Target, a bacterial PTS EIIA type-2 domain-containing protein: MKFREIFKSLKVVLDIEASSKDDAIRKLVDYLPVEKTKKELLYNAIMKRESLGSTGIGDGIAVPHARSLIPKDMCIVIGRLKNPIDFNSLDGKPVKLLFLIVAPPHDTKNRYLITLGKIAELSREISRDKRIFEVETEEEFVNELEKLLDKKS

Starting nanobody (VHH), numbered sequentially along the chain: QVQLVESGGGSVQAGGSLRLSCAASGSISDLKGVGWYRQAPGKQRELVAAITGDDETAYADFVKGRFTISRDNAKNTVYLQMNSLKPEDTAVYYCKAARASPYNRNRLDNYWGQGTQVTVSS

Co-folded model of the target and the binder:
């Protein structure tokens, strides 16, 4: 699966100030392309999933996610935090990079699960890429991420 | 269960140094991670520094370069060396340890110390 297929609806937000998991997820939900009145419902759905077990997948990366009828298609918000936060990740590392993903229940090509799996597969390489953490613009961030994703495909 | 005891807090003038210690009641070698957090009055608790069982470290941007986290497995202790202290560093500093949960393999159990006060006067 190519970068463009995964990230058809993508928002990147850099240097987010957040002090907790809840705070970070709430701030990222605010960037989802949905009605303002629906954002609280999406936040609650994501936090419900998170309560079953941390979506911190290791190497400073988390993938908070949920299925919901609210989005028309899969949406991704990538947040780079200014400071790492506790996410209760299984490797014990605090999180600095979040891939927040919401998708409808009717995902005919399993794009949702494939996307989660691809991010997890590449997490170590993403975490080791100094440019991911140093770039100053969203465009530079996206270009660097595309290199990493297409290099492994 | 892991018990954590912080020590080394106190009052110091700006520019001074302190070393915080977090002594664990059991072996720290099987912990997934140990971190230092701080909470100033009226603010949320925030990560300062963390160290994993593999000695990988992470620092908050505001303390990088001034503070160093380290561990001594033989003494079951994690340290935070704090140099070039500023009044803005005044807070209660908490040690936190995380261990794989025996009841849910998708979760870590967290253990917190009671905190040690650091006061930096101008």

All structures and outcomes here were predicted computationally, and none was tested in the lab.

The first design made K96Y/N106T in the binder's CDR3. Lys96 had formed a salt bridge with target Asp86, while Asn106 had grazed target Gly53, Ser54 and Leu90. Checked in silico, the pair looked like a large downgrade, and the starting design remained the parent. No reliable binding pose emerged. Losing the positive charge opposite Asp86 was a plausible cause, though neither mutation was tested alone.

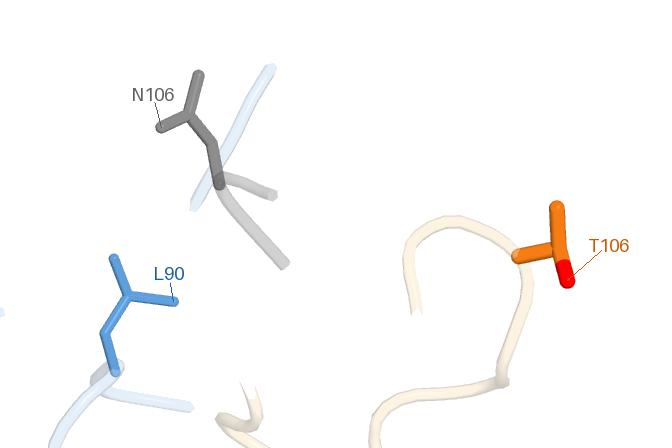
N106T near target Leu90, overlaid on the parent's pose, with the old side chain in gray, the new one in orange and target residues in blue. Dashes in these pictures mark polar contacts in a single prediction; the text follows the consensus of the predictions, so the two can differ.

G33S changed a CDR1 glycine that had only brushed target Gly92. In summary, the prediction was an improvement, and this design became the parent. Ser33 packed against Gly92 and hydrogen-bonded to its backbone. A target glycine leaves its backbone accessible, and a small hydroxyl side chain probably reached it without crowding the loop.

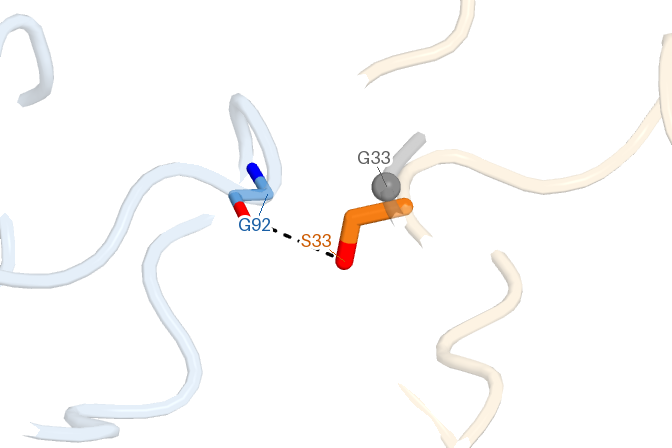
G33S beside target Gly92.

Y103V/N106R altered two CDR3 residues: Tyr103 had no lasting contact with the target, and Asn106 lightly touched target Gly53, Ser54 and Leu90. The computed effect was favorable for binding, and both mutations were carried forward. Val103 also lacked a steady partner, and Arg106 grazed the same residues as the asparagine had, so the contacts did not explain the gain.

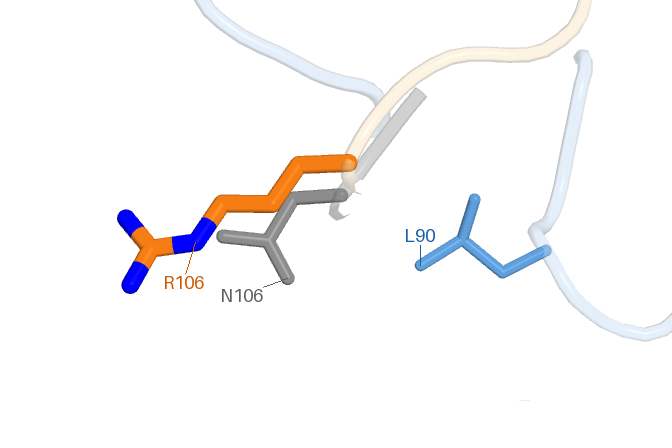
N106R near target Leu90.

L108I replaced a CDR3 leucine that lay against target Asn88, Ser89 and Leu90 and hydrogen-bonded to Asn88 through its backbone. The design was predicted to be a much worse binder and was dropped. Ile108 still packed against Asn88 and Leu90 but lost Ser89 and the hydrogen bond, and binder Arg107 lost its bond to the backbone of target Ser51. Isoleucine branches closer to the main chain than leucine, which may have pushed this stretch of CDR3 out of position.

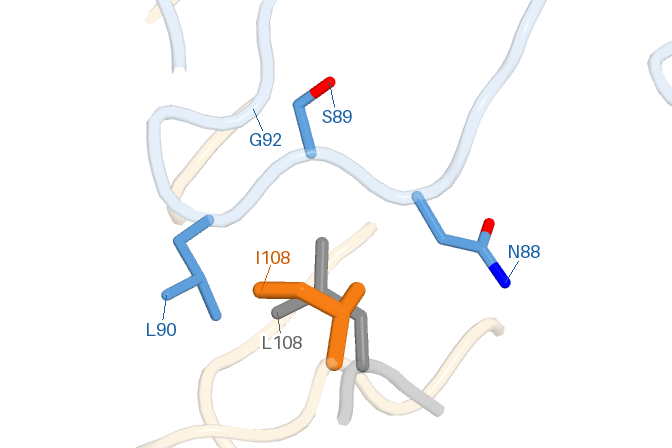
L108I with target Asn88, Ser89, Leu90 and Gly92.

N104D/L108I combined the same replacement of Leu108, opposite target Asn88 to Leu90, with a mutation of binder Asn104, which had no steady target contact. The modelled interface was less stable than the parent's, and neither mutation was kept. Ile108 and Arg107 showed the same losses as before, and Asp104 found no partner. The drop was smaller than with L108I alone, so the aspartate may have compensated in part, in a way the contacts did not reveal.

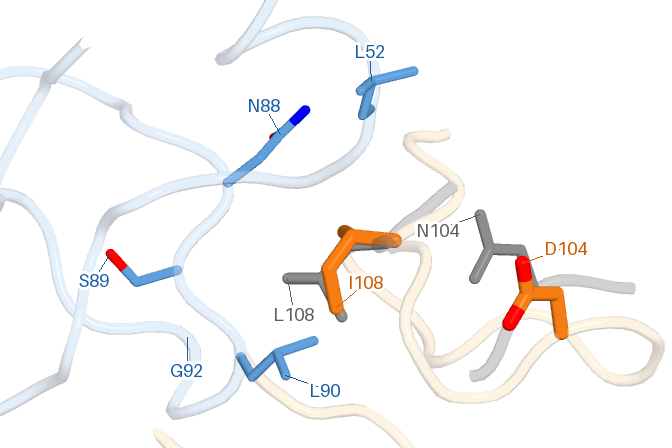
N104D/L108I with target Leu52, Asn88, Ser89, Leu90 and Gly92.

S33N/L108T changed both the serine bonded to the backbone of target Gly92 and the leucine resting on target Asn88, Ser89 and Leu90. The computational check pointed to a major downgrade, so the parent stayed. The binder could not be placed with confidence. Threonine shares isoleucine's early branching and offers less hydrophobic surface, and asparagine may have been too large beside Gly92, but their effects could not be separated.

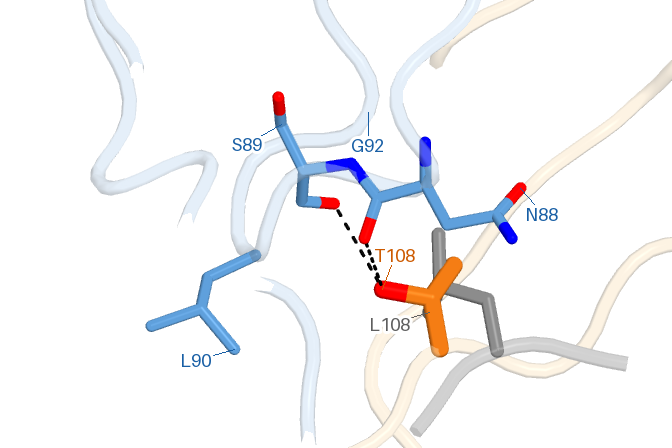
L108T with target Asn88, Ser89, Leu90 and Gly92.

K32D/T52D/R107F spanned all three CDRs. Lys32 had skimmed target Leu90, Asp91 and Gly92, Thr52 had packed against target Lys93, and Arg107 had hydrogen-bonded to the backbone of target Ser51. The prediction amounted to a severe setback, and the design was discarded. There was no dependable pose to inspect. Asp32 might have been repelled by target Asp91, and a phenylalanine side chain could not have replaced the arginine's hydrogen bond.

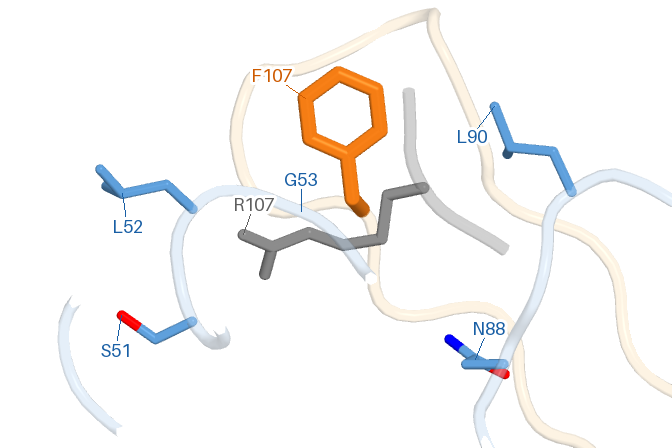
R107F overlaid on the parent's pose, with target Ser51, Leu52, Gly53, Asn88 and Leu90.

Y59V/R106K involved two peripheral binder residues: Tyr59 in CDR2 just reached target Pro84, and Arg106 brushed target Gly53, Ser54 and Leu90. The predicted effect on binding was unfavorable, and the parent was retained. Val59 kept the faint Pro84 contact, while Lys106 grazed only Leu90. Arginine's longer reach or tyrosine's support of CDR2 may have mattered, though such light contacts were thin evidence.

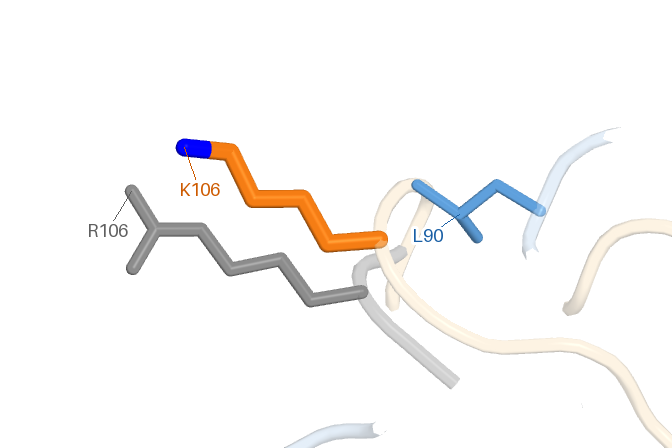
R106K near target Leu90.

A50V/D54S/A100I came next. In the parent, Ala50 of CDR2 made only marginal contact with target Pro94, and binder Asp54 and Ala100 had no steady partners. The design was computed to be a better binder and became the parent. Val50 now packed against Pro94, while Ser54 and Ile100 still made no lasting contact. Elsewhere, binder Lys32 settled against target Asp91, and binder Leu47 lost its packing with target Pro84. Valine plausibly filled the space beside the nonpolar proline ring, but no design isolated its contribution.

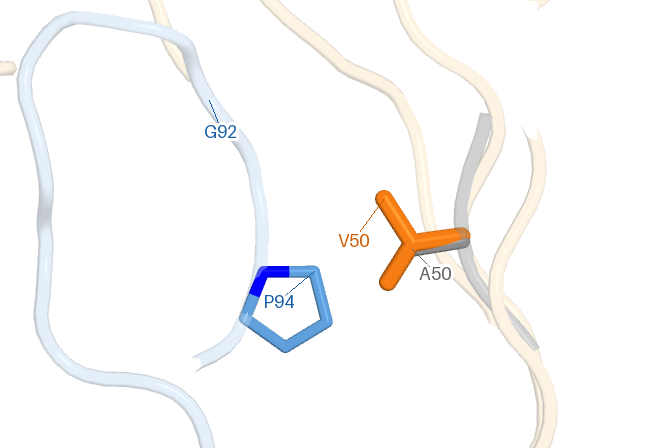
A50V with target Gly92 and Pro94.

K96H/R106E/L108I lay entirely in CDR3. Lys96 had paired with target Asp86, Arg106 had lightly touched target Leu90, and Leu108 had covered target Asn88 to Leu90. The resulting interface was predicted to be far less stable, and the mutations were not kept. No convincing pose was found. L108I had already been costly alone, and a mostly uncharged histidine probably weakened the pairing with Asp86. The share due to the charge reversal at position 106 was unknown.

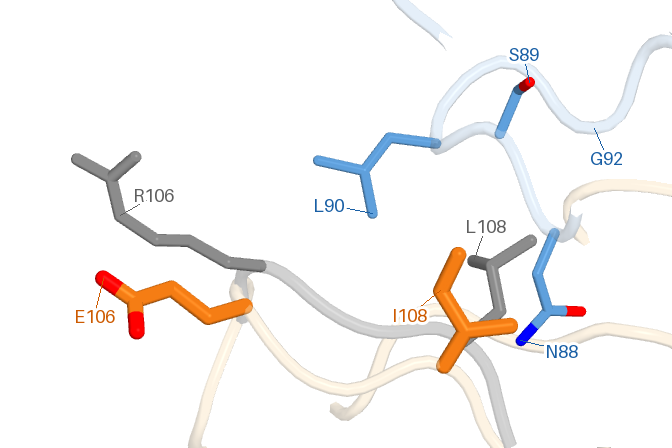
R106E/L108I overlaid on the parent's pose, with target Asn88, Ser89, Leu90 and Gly92.

E56I/R107Y/N110Y replaced three polar binder residues. Glu56 had packed against target Lys93 and formed a salt bridge with it, Arg107 by now only grazed target Gly53 and Leu90, and Asn110 had hydrogen-bonded to target Asn88. In silico this looked like a steep downgrade, leaving the parent in place. The binder's position was too uncertain to read contacts. Isoleucine could not pair with the lysine's charge, and the tyrosines may have crowded the target loop, so several causes were possible.

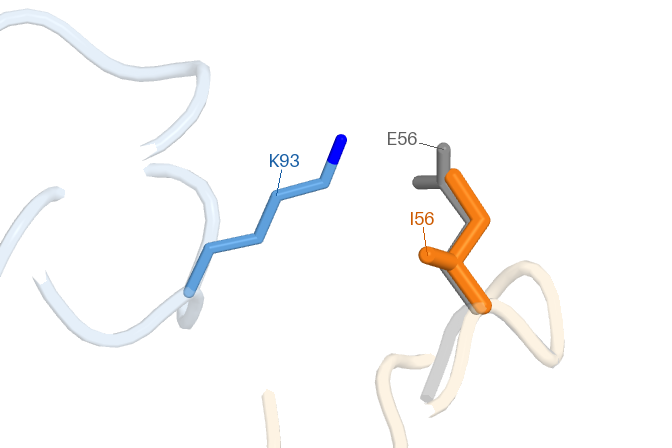
E56I overlaid on the parent's pose, beside target Lys93.

L108W put tryptophan in place of the leucine lying along target Asn88, Ser89 and Leu90. Overall, the modelled result was a large setback, and the mutation was dropped. The complex had no well-defined pose. The indole ring was probably too bulky to let CDR3 sit close enough for its backbone bond to Asn88. Together with L108I, this suggested that the site depended on leucine's shape as well as its hydrophobicity.

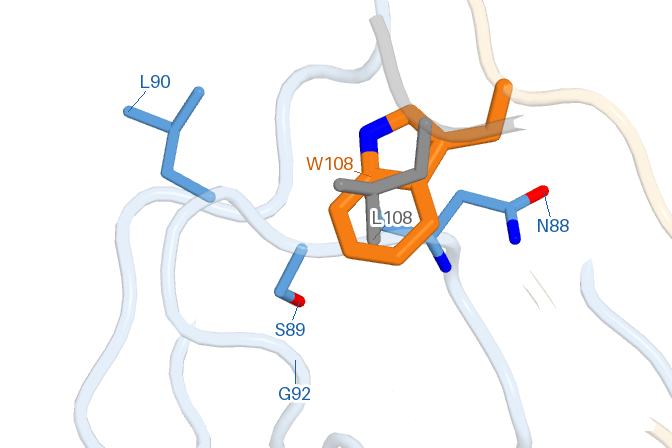
L108W with target Asn88, Ser89, Leu90 and Gly92.

K32Q/V50Y/L108S changed three packing residues: Lys32 on target Asp91, Val50 on target Pro94, and Leu108 on target Asn88 to Leu90. The expected effect on binding was strongly unfavorable, and the parent was unchanged. Without a trustworthy pose, the reasons could only be inferred. Serine would have given up most of leucine's packing, tyrosine might have overfilled the space by Pro94, and glutamine removed a positive charge near Asp91.

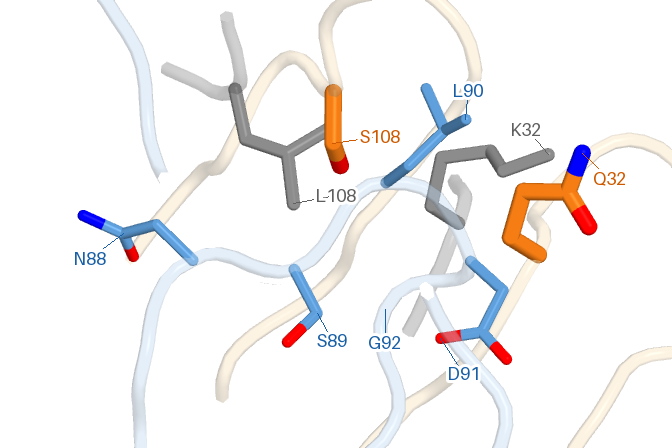
K32Q/L108S with target Asn88, Ser89, Leu90, Asp91 and Gly92.

K32R/V50L/K96R enlarged the binder residues facing target Asp91, Pro94 and Asp86, respectively, while preserving their chemical character. It was predicted to be a far worse binder and was set aside. Arg32 traded the Asp91 packing for a hydrogen bond to the backbone of target Leu90. Leu50 still lay against Pro94, Arg96 kept the salt bridge with Asp86, and binder Leu47 regained target Pro84. These contacts did not account for the loss, although the larger side chains may have fitted less comfortably.

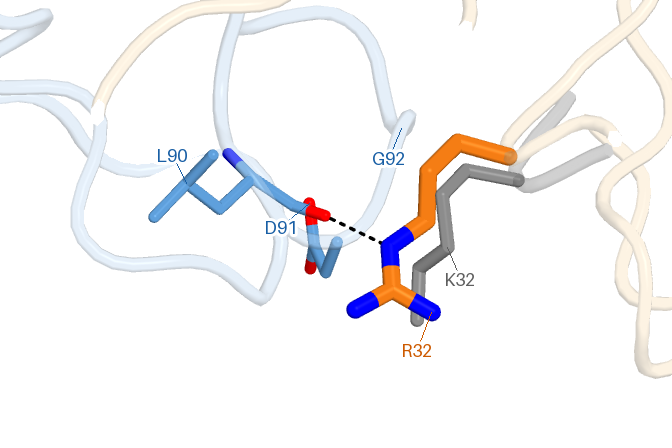
K32R with target Leu90, Asp91 and Gly92.

S33R/K96H/N110T changed the serine bonded to target Gly92, the lysine paired with target Asp86 and the asparagine bonded to target Asn88. The computed interface was much less stable, and the parent was kept. Arg33 formed a salt bridge with Asp86 and a hydrogen bond to Asn88, and still packed against Gly92 without bonding to its backbone. His96 and Thr110 scarcely reached the old partners. Binder Tyr37 also lost its packing with Asp86, as did binder Leu108 with target Ser89. One arginine apparently could not replace several separately placed contacts.

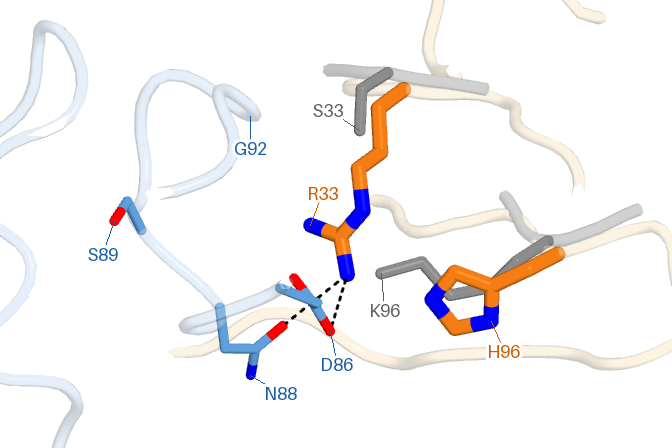
S33R/K96H with target Asp86, Asn88, Ser89 and Gly92.

The best design carried G33S/A50V/D54S/A100I/Y103V/N106R. Its interface was modelled with confidence, and it was predicted to bind far better than the starting nanobody.

Final sequence: QVQLVESGGGSVQAGGSLRLSCAASGSISDLKSVGWYRQAPGKQRELVAVITGSDETAYADFVKGRFTISRDNAKNTVYLQMNSLKPEDTAVYYCKAARISPVNRRRLDNYWGQGTQVTVSS

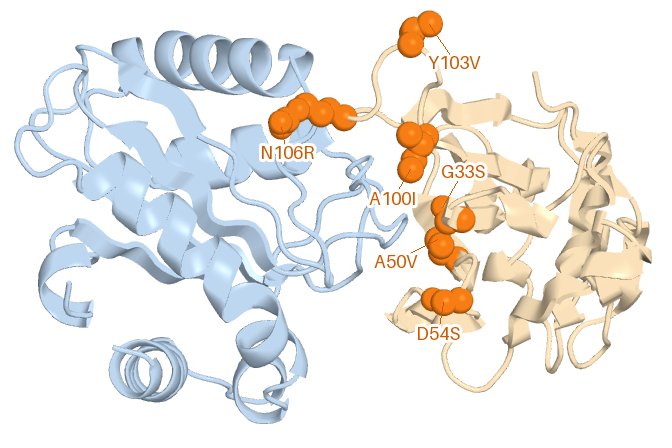
The final complex, with the target in pale blue, the binder in pale orange and the side chains that differ from the start as orange spheres.

The predictions favored a binder fitted closely to the target loop from Asn83 to Pro94. The clearest preference was for leucine at binder position 108, packed along target Asn88 to Leu90 with its backbone bonded to Asn88. A small hydrogen-bonding residue, binder Ser33, suited the backbone of target Gly92. Evidence from combined mutations also supported binder Lys96 opposite target Asp86, Glu56 opposite target Lys93, Asn110 at target Asn88, and a compact hydrophobic residue such as Val50 on target Pro94. Binder Lys32 rested against target Asp91. Binder Tyr37, Gln44, Leu47, Ala58 and Asp61 completed the interface but were never varied.

The predictions disfavored isoleucine or tryptophan at position 108, and every other design that replaced this leucine also fell behind. So did combinations that removed the charged partners of target Asp86 or Lys93, or put something larger than valine at position 50. Even conservative swaps could be costly within the interface, and the predicted gains came from designs with small additions beside the target loop or changes at its periphery.